# Substitutions in a minibinder against an Anaplasma DUF3168 protein

The target is a DUF3168 domain-containing protein from Anaplasma, and the sequence used may be a single domain of it. The binding site spans a helix and the neighboring strands.

Target sequence: MSIADLYALALERLRSDHNVRNLVSSVYEQAPTVASVPYANLHIRNSEDITTFDRAACKVHMTCYIFSYSIIETIEIIKHAKNVLQRLLQELELTFIGRGYRVVQKGETFQSALSFEVLIDDSPKIRE

Starting minibinder, 86 residues: SVVMDKVVALLKELNSIVKGGPSIAALRALEAKLKIVRAAFEREAKYGTDKEFKEQSPFLDFLLNYLQRRIDELIAQIRTGKIPNN

Modelled complex:
Amino acid sequence: MSIADLYALALERLRSDHNVRNLVSSVYEQAPTVASVPYANLHIRNSEDITTFDRAACKVHMTCYIFSYSIIETIEIIKHAKNVLQRLLQELELTFIGRGYRVVQKGETFQSALSFEVLIDDSPKIRE
Amino acid sequence: SVVMDKVVALLKELNSIVKGGPSIAALRALEAKLKIVRAAFEREAKYGTDKEFKEQSPFLDFLLNYLQRRIDELIAQIRTGKIPNN
């Protein structure tokens, strides 16, 4: 499985989940300049080659960013997004490695980040 | 985590106080609860082994500071007459 395949599946699952759909206007790859709050985007932060002696492997760092006017709404969106991503990775027999939750307030908007890592058996030629 | 549940309860209580017309007495009562939850947060941060808490810790710290800031702001608005004391 490639990094691009994992990202596409994660994005599709977030977009199609009933709970996420009820809470956000969209889940973006790259949010437009004028996006309807609340919304989310899914970003690949980096990938790291962890190839061992006899196996190509990669550690992918992803962040789901969430934008909302309500801190309680933010908590609900993060909960459902995490559940969706954990279920997807479990179905793929991959491990969700939680890297934490962050939030800042910019004006009236709470900008949150759910960060996680995934270990995949992938080529070292895939760079993000 | 247990600390997250307690923080969410405080956030909901703050919203209820604001909606119902805040009083200094209600805000100080909430602040007393906030101090208890902050102590629980600090104990879990120093001695706890809960994986979920460790992932949530920076987010929880922000929420506790946010709660304290909102309480302080509302009390100040009441004391300066910008909103009534209910």

All structures and effects of sequence changes described here are inferred from computer predictions, not measured. Each trial alters the parent sequence, meaning the best design up to that point, and is compared with it.

## 1. Leu63Ala

Leu63, in the binder's third helix, rests against target Ile71. How does the Leu63Ala variant stack up against the parent sequence on binding?

Prediction: Ahead of it, so Leu63Ala is carried forward. Alanine makes no lasting contact with the target, and binder Phe59 loses target Ile78. Lost contacts do not explain a gain, but the smaller side chain may let its neighbors settle around Ile71.

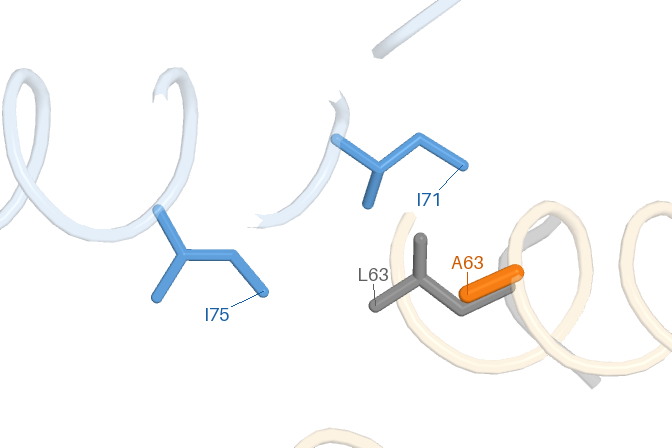
Leu63Ala near target Ile71 and Ile75, with the old side chain gray, the new one orange and target residues blue. Here and below, any dashes link polar atoms that lie close in one sampled model; a bond that most other predictions lack is treated as absent in the text.

## 2. Lys12Leu/Tyr66Gln

Lys12, in the binder's first helix, grazes target Ile72, while Tyr66, in the third, lies against target Ile71 and Phe110. With Lys12Leu/Tyr66Gln, is binding tightened or loosened?

Prediction: Loosened greatly, by the look of it, and the pair is dropped. No reliable bound arrangement emerges. Removing an aromatic ring from a hydrophobic patch is a plausible cause, but neither substitution is tested alone.

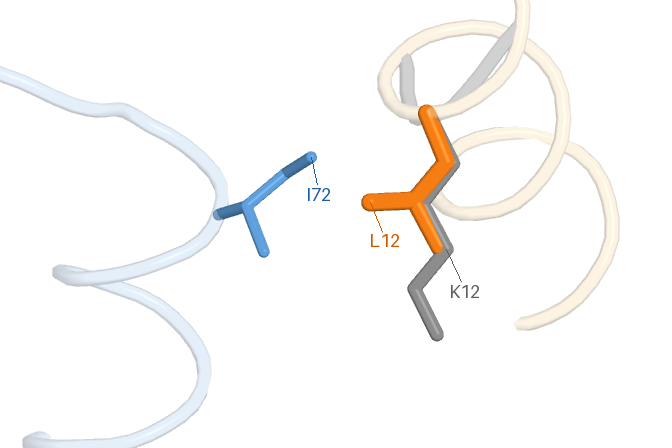
Lys12Leu beside target Ile72, with the variant laid onto the earlier design's pose.

## 3. Val8Leu/Phe62Leu

Val8, in the binder's first helix, touches target Ile75. Phe62, in the third, nestles among target Ile71, Val103, Val104, Gln105 and Phe110. Could Val8Leu/Phe62Leu cost the binder some of its grip?

Prediction: Yes, the grip loosens sharply, and the parent sequence stays. The modelled binder shifts to another position, with Leu8 against target Glu91 and Leu62 against target Ala8, Leu9 and Glu12. Losing the ring may undermine the original fit, though Val8Leu could also contribute.

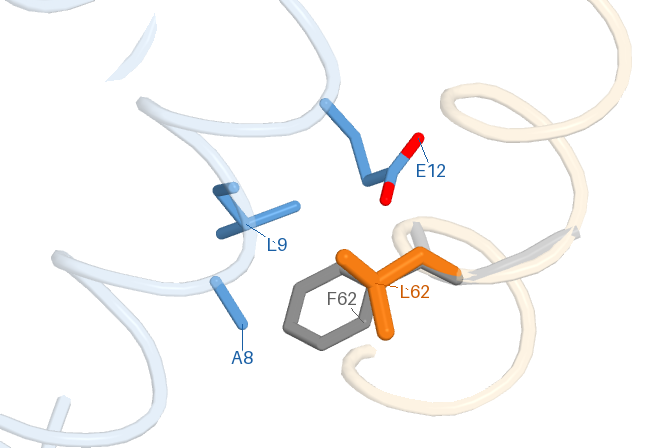
Phe62Leu near target Ala8, Leu9 and Glu12, with the old binder laid onto the new pose.

## 4. Met4Leu

Met4, early in the binder's first helix, only brushes target Ile75. Where does Met4Leu stand against the parent sequence on binding?

Prediction: Roughly level, and it is not kept. Leucine brushes Ile75 just as lightly, which suggests that this peripheral spot has little preference between two similarly sized hydrophobic side chains.

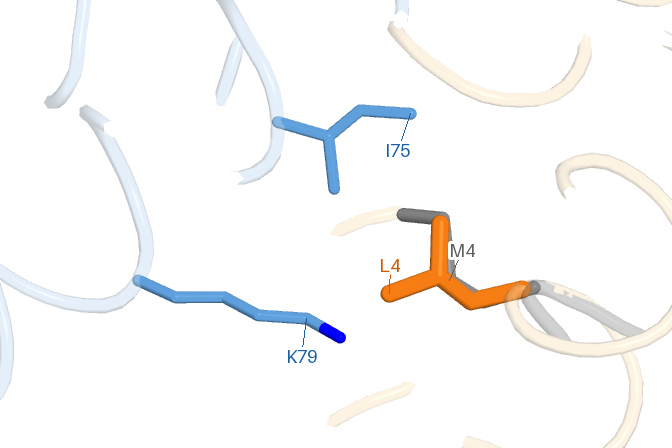
Met4Leu with target Ile75 and Lys79.

## 5. Phe59His

Phe59, in the binder's third helix, sits between Ile71, Thr74 and Ile75 of the target's helix and Tyr101 and Val103 of its strand. Does Phe59His tighten or loosen binding?

Prediction: It appears to loosen it greatly, so phenylalanine stays. Histidine touches target Ile75, Ile78, Tyr101 and Val103 and hydrogen-bonds to target Ser112. Binder Pro58 gains target Tyr101, but binder Val8 loses target Ile75, and binder Glu55 loses target Gly98 and Gly100. The hydrogen bond probably cannot repay the cost of burying a polar ring in this greasy pocket.

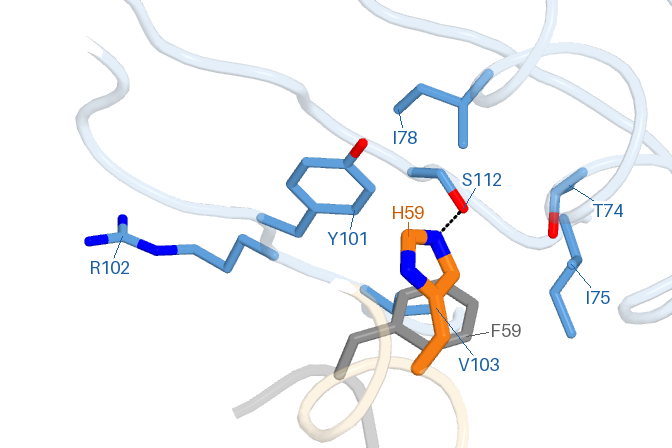
Phe59His among target residues including Ile75, Ile78, Tyr101, Val103 and Ser112.

## 6. Glu55Tyr

Glu55, in the binder's third helix, forms a salt bridge with target Lys82, touches target Gly98 and Gly100, and shares a backbone hydrogen bond with target Tyr101. Might Glu55Tyr weaken the binder's hold?

Prediction: Yes, the hold weakens, and glutamate is retained. Tyrosine keeps the backbone bond, lies against target Lys82, Gly98 through Tyr101 and Leu114, and hydrogen-bonds to the backbone of target Ser115. Binder Glu52 takes over the salt bridge. Despite the broader contact, a negative charge at position 55 seems to suit this spot better.

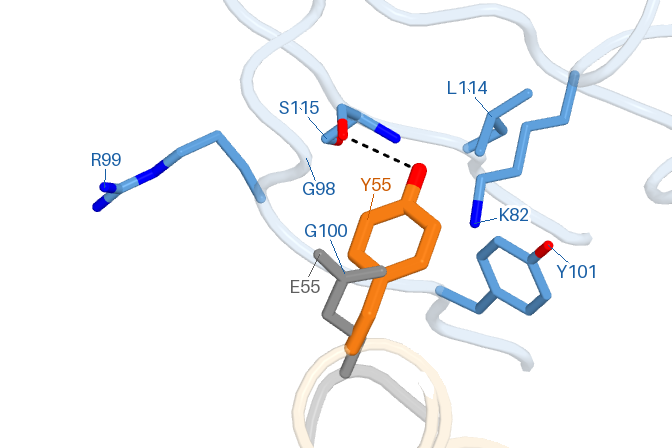
Glu55Tyr with target residues including Lys82, Gly98, Tyr101, Leu114 and Ser115.

## 7. Phe59Leu

Binder Phe59 occupies the pocket lined by target Ile71, Thr74, Ile75, Tyr101 and Val103. How does Phe59Leu compare with the parent sequence on binding?

Prediction: About even, so the parent sequence stands. Leucine reaches only Ile75, Tyr101 and Val103. Binder Met4 and Glu55 gain contact with target Ile75 and Tyr101 respectively, while Glu55 loses target Gly98 and binder Pro58 loses target Arg102. Given the histidine result, hydrophobic character seems to matter more here than a ring alone.

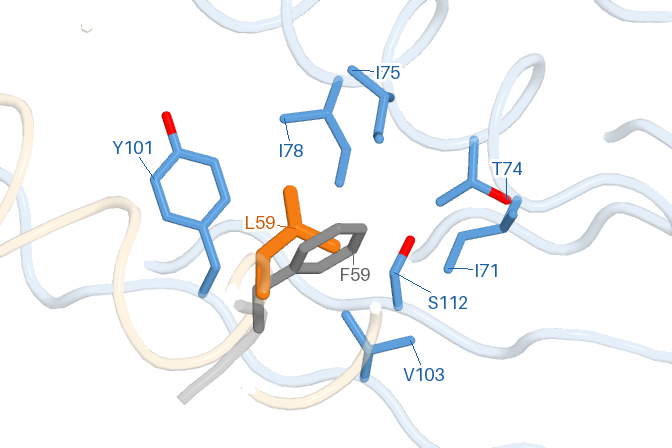
Phe59Leu among target residues including Ile71, Ile75, Tyr101 and Val103.

## 8. Phe62Val

Binder Phe62 spans target Ile71, Val103, Val104, Gln105 and Phe110. With Phe62Val, does binding become tighter or looser?

Prediction: Much looser, it seems, and the substitution is discarded. Valine touches only Val103, and binder Pro58 loses target Arg102. A short, branched side chain probably cannot cover this broad surface, and valine is also a poorer helix former.

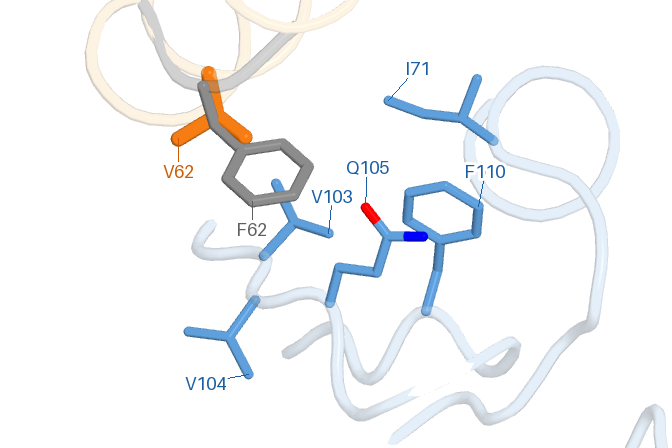
Phe62Val facing target Ile71, Val103, Val104, Gln105 and Phe110.

## 9. Asn15Glu/Pro58Ser

Asn15, in the binder's first helix, skims target Ile72, and Pro58, in the third, leans on target Arg102. Could Asn15Glu/Pro58Ser cost the binder some grip?

Prediction: No, the grip tightens, and both substitutions join the parent sequence. Glu15 still only skims Ile72, and Ser58 lightly touches target Tyr101 and Arg102, so the contacts offer little explanation. Glutamate favors helices more than asparagine does, and removing proline may relax the backbone, but neither can be credited separately.

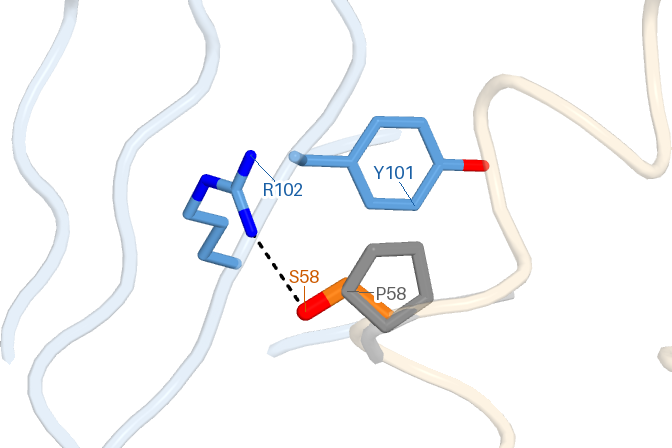
Pro58Ser beside target Tyr101 and Arg102.

## 10. Phe59Trp

Binder Phe59 still contacts target Ile71, Thr74, Ile75, Tyr101 and Val103. How does Phe59Trp measure up to the parent sequence on binding?

Prediction: It comes out ahead and is carried forward. Tryptophan keeps these contacts except Thr74 and adds a hydrogen bond to target Ser112. Binder Val8, Glu55 and Tyr66 lose target Ile75, Gly100 and Ile71 respectively. Histidine also reaches Ser112, so the likely advantage is combining that bond with a large hydrophobic surface.

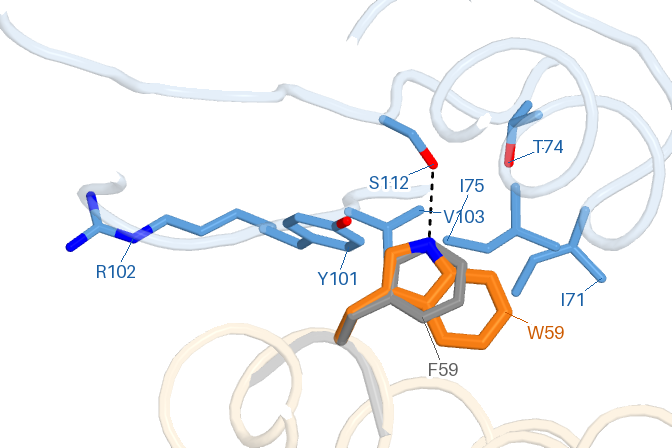
Phe59Trp among target residues including Ile71, Ile75, Tyr101, Val103 and Ser112.

## 11. Ser58Asn

Binder Ser58 makes glancing contact with target Tyr101 and Arg102. Is binding tightened or loosened by Ser58Asn?

Prediction: Seemingly neither, and serine stays. Asparagine touches the same residues just as faintly, so either small polar side chain appears acceptable at this edge of the interface.

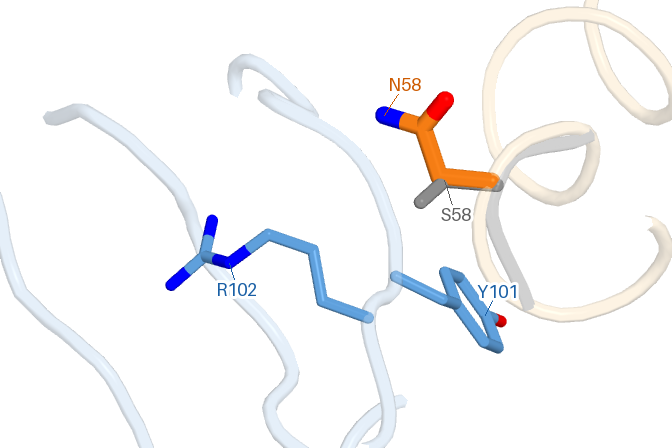
Ser58Asn beside target Tyr101 and Arg102.

## 12. Ser58Tyr/Phe62Leu

Binder Ser58 grazes target Tyr101 and Arg102, while binder Phe62 covers target Ile71, Val103 through Gln105 and Phe110. Could Ser58Tyr/Phe62Leu loosen the binder's grip?

Prediction: Yes, drastically, and the pair is set aside. No dependable complex emerges. Each variant so far that lacks a ring at position 62 fares badly, which casts suspicion on leucine, but the bulky Tyr58 may also interfere.

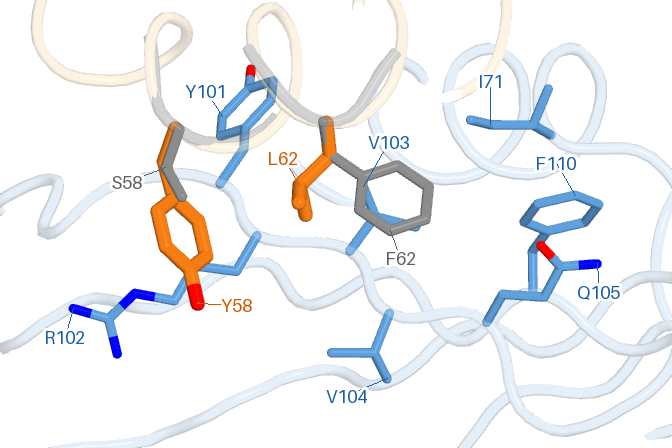
Ser58Tyr/Phe62Leu near target Ile71, Tyr101, Arg102, Val103 and Phe110, with the variant laid onto the earlier design's pose.

## 13. Ser58Val/Trp59Ile

Next to the lightly engaged Ser58, binder Trp59 presses on target Ile71, Ile75, Tyr101 and Val103 and hydrogen-bonds to target Ser112. How does Ser58Val/Trp59Ile stack up against the parent sequence on binding?

Prediction: Far behind it, so neither substitution is kept. Val58 rests on Tyr101, but Ile59 retains only Ile75 and Val103. Binder Lys12 loses target Ile72, and target Tyr101 loses both its backbone bond to binder Glu55 and its contact with binder Gln56. Since leucine is tolerated at 59, smaller size alone is an unlikely explanation. Two adjacent side chains that branch close to the backbone may distort the helix, though their effects cannot be separated.

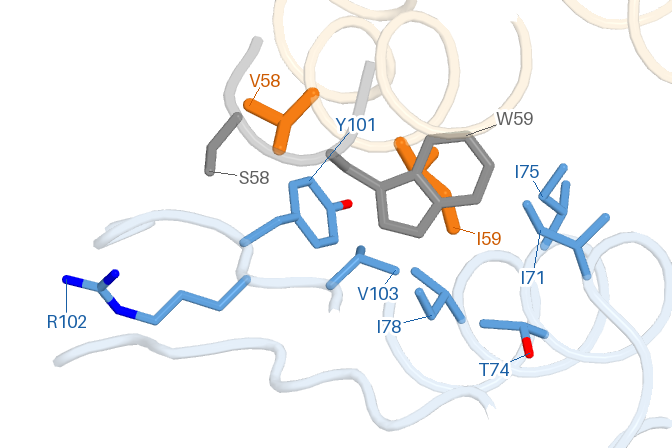
Ser58Val/Trp59Ile with target residues including Ile71, Ile75, Tyr101 and Val103.

## 14. Asp61Glu

Asp61, in the binder's third helix, has no persistent contact with the target. With Asp61Glu, is binding strengthened or weakened?

Prediction: Apparently neither, and aspartate remains. Glutamate makes no stable contact either, although binder Glu15 slips off target Ile72. Keeping the same charge away from the interface probably changes little.

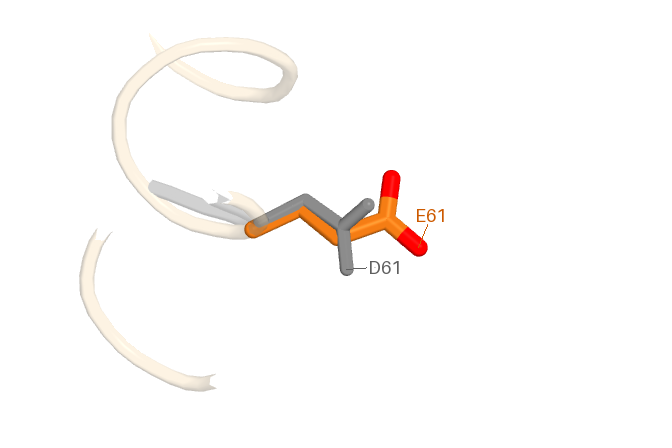
Asp61Glu, with no target residue close enough to be drawn.

## 15. Met4Leu

In the current parent sequence, binder Met4 rests more fully against target Ile75. Could Met4Leu cost some grip in this setting?

Prediction: No, the grip stays about as before, and methionine is retained. Leucine also rests on Ile75, and binder Glu55 regains target Gly100. The two hydrophobic side chains again look interchangeable.

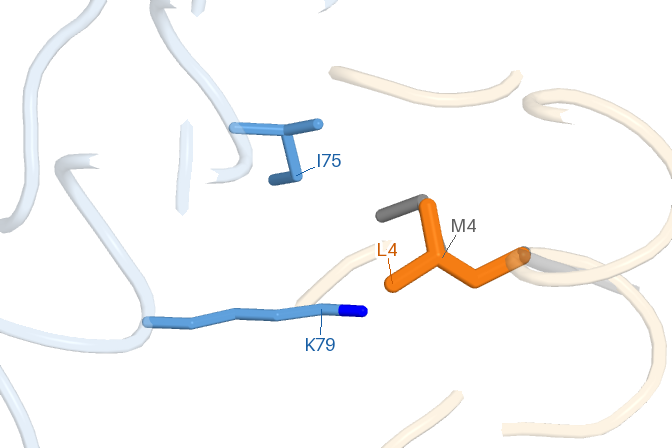
Met4Leu next to target Ile75 and Lys79.

## 16. Phe62Tyr

Binder Phe62 lies across target Ile71, Val103, Val104, Gln105 and Phe110. How does Phe62Tyr fare against the parent sequence on binding?

Prediction: Roughly level, so phenylalanine stays. Tyrosine keeps Ile71, Val103 and Val104 and hydrogen-bonds to the backbone of Gln105. It no longer contacts Phe110, and binder Arg69 loses its own hydrogen bond to Gln105. The ring probably preserves the main packing while one polar contact replaces another.

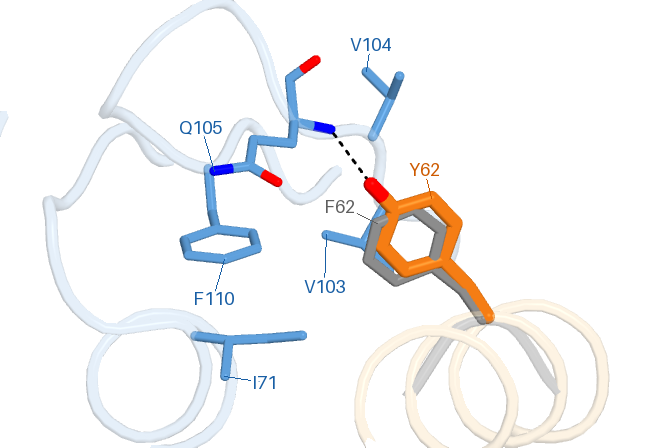
Phe62Tyr with target Ile71, Val103, Val104, Gln105 and Phe110.

## What does this target want from a binder?

The best design overall carries Asn15Glu/Pro58Ser/Phe59Trp/Leu63Ala. It is predicted to bind far better than the starting design, with a confidently modelled interface.

Final sequence: SVVMDKVVALLKELESIVKGGPSIAALRALEAKLKIVRAAFEREAKYGTDKEFKEQSSWLDFALNYLQRRIDELIAQIRTGKIPNN

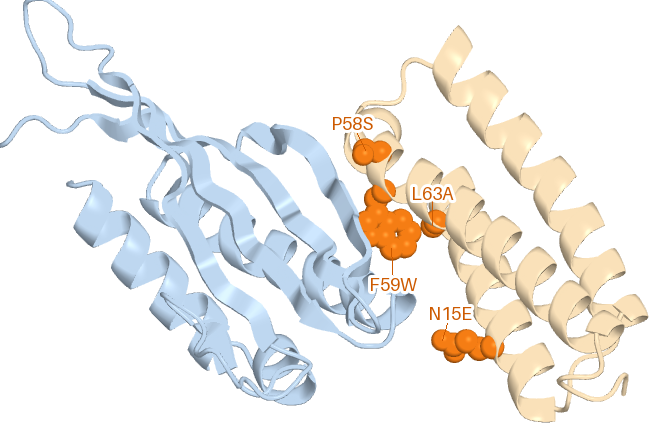
The whole final complex, with the target pale blue, the binder pale orange and the side chains that differ from the start as orange spheres.

The predictions favor an interface built on binder positions 59 and 62. At 59, tryptophan does best, filling the hydrophobic pocket between the target's helix and strand while bonding to target Ser112. Phenylalanine and leucine are workable there. Position 62 calls for an aromatic ring, phenylalanine or tyrosine, across target Ile71 and Val103 through Gln105.

Around these, the predictions favor glutamate at binder position 55, paired with target Lys82, and alanine over leucine at 63. Serine or asparagine suits 58, and methionine or leucine suits 4. In the final model, binder Leu11, Lys12 and Glu15 cover target Ile72, while binder Gln56, Tyr66 and Arg69 meet target Tyr101, Phe110 and Gln105 respectively. None of these is tested alone.

The predictions argue against histidine at 59, tyrosine at 55, valine and probably leucine at 62, and the pairs Lys12Leu/Tyr66Gln and Ser58Val/Trp59Ile. Extra contacts or hydrogen bonds alone do not ensure better predicted binding, which seems to depend on matching the shape and polarity of each spot.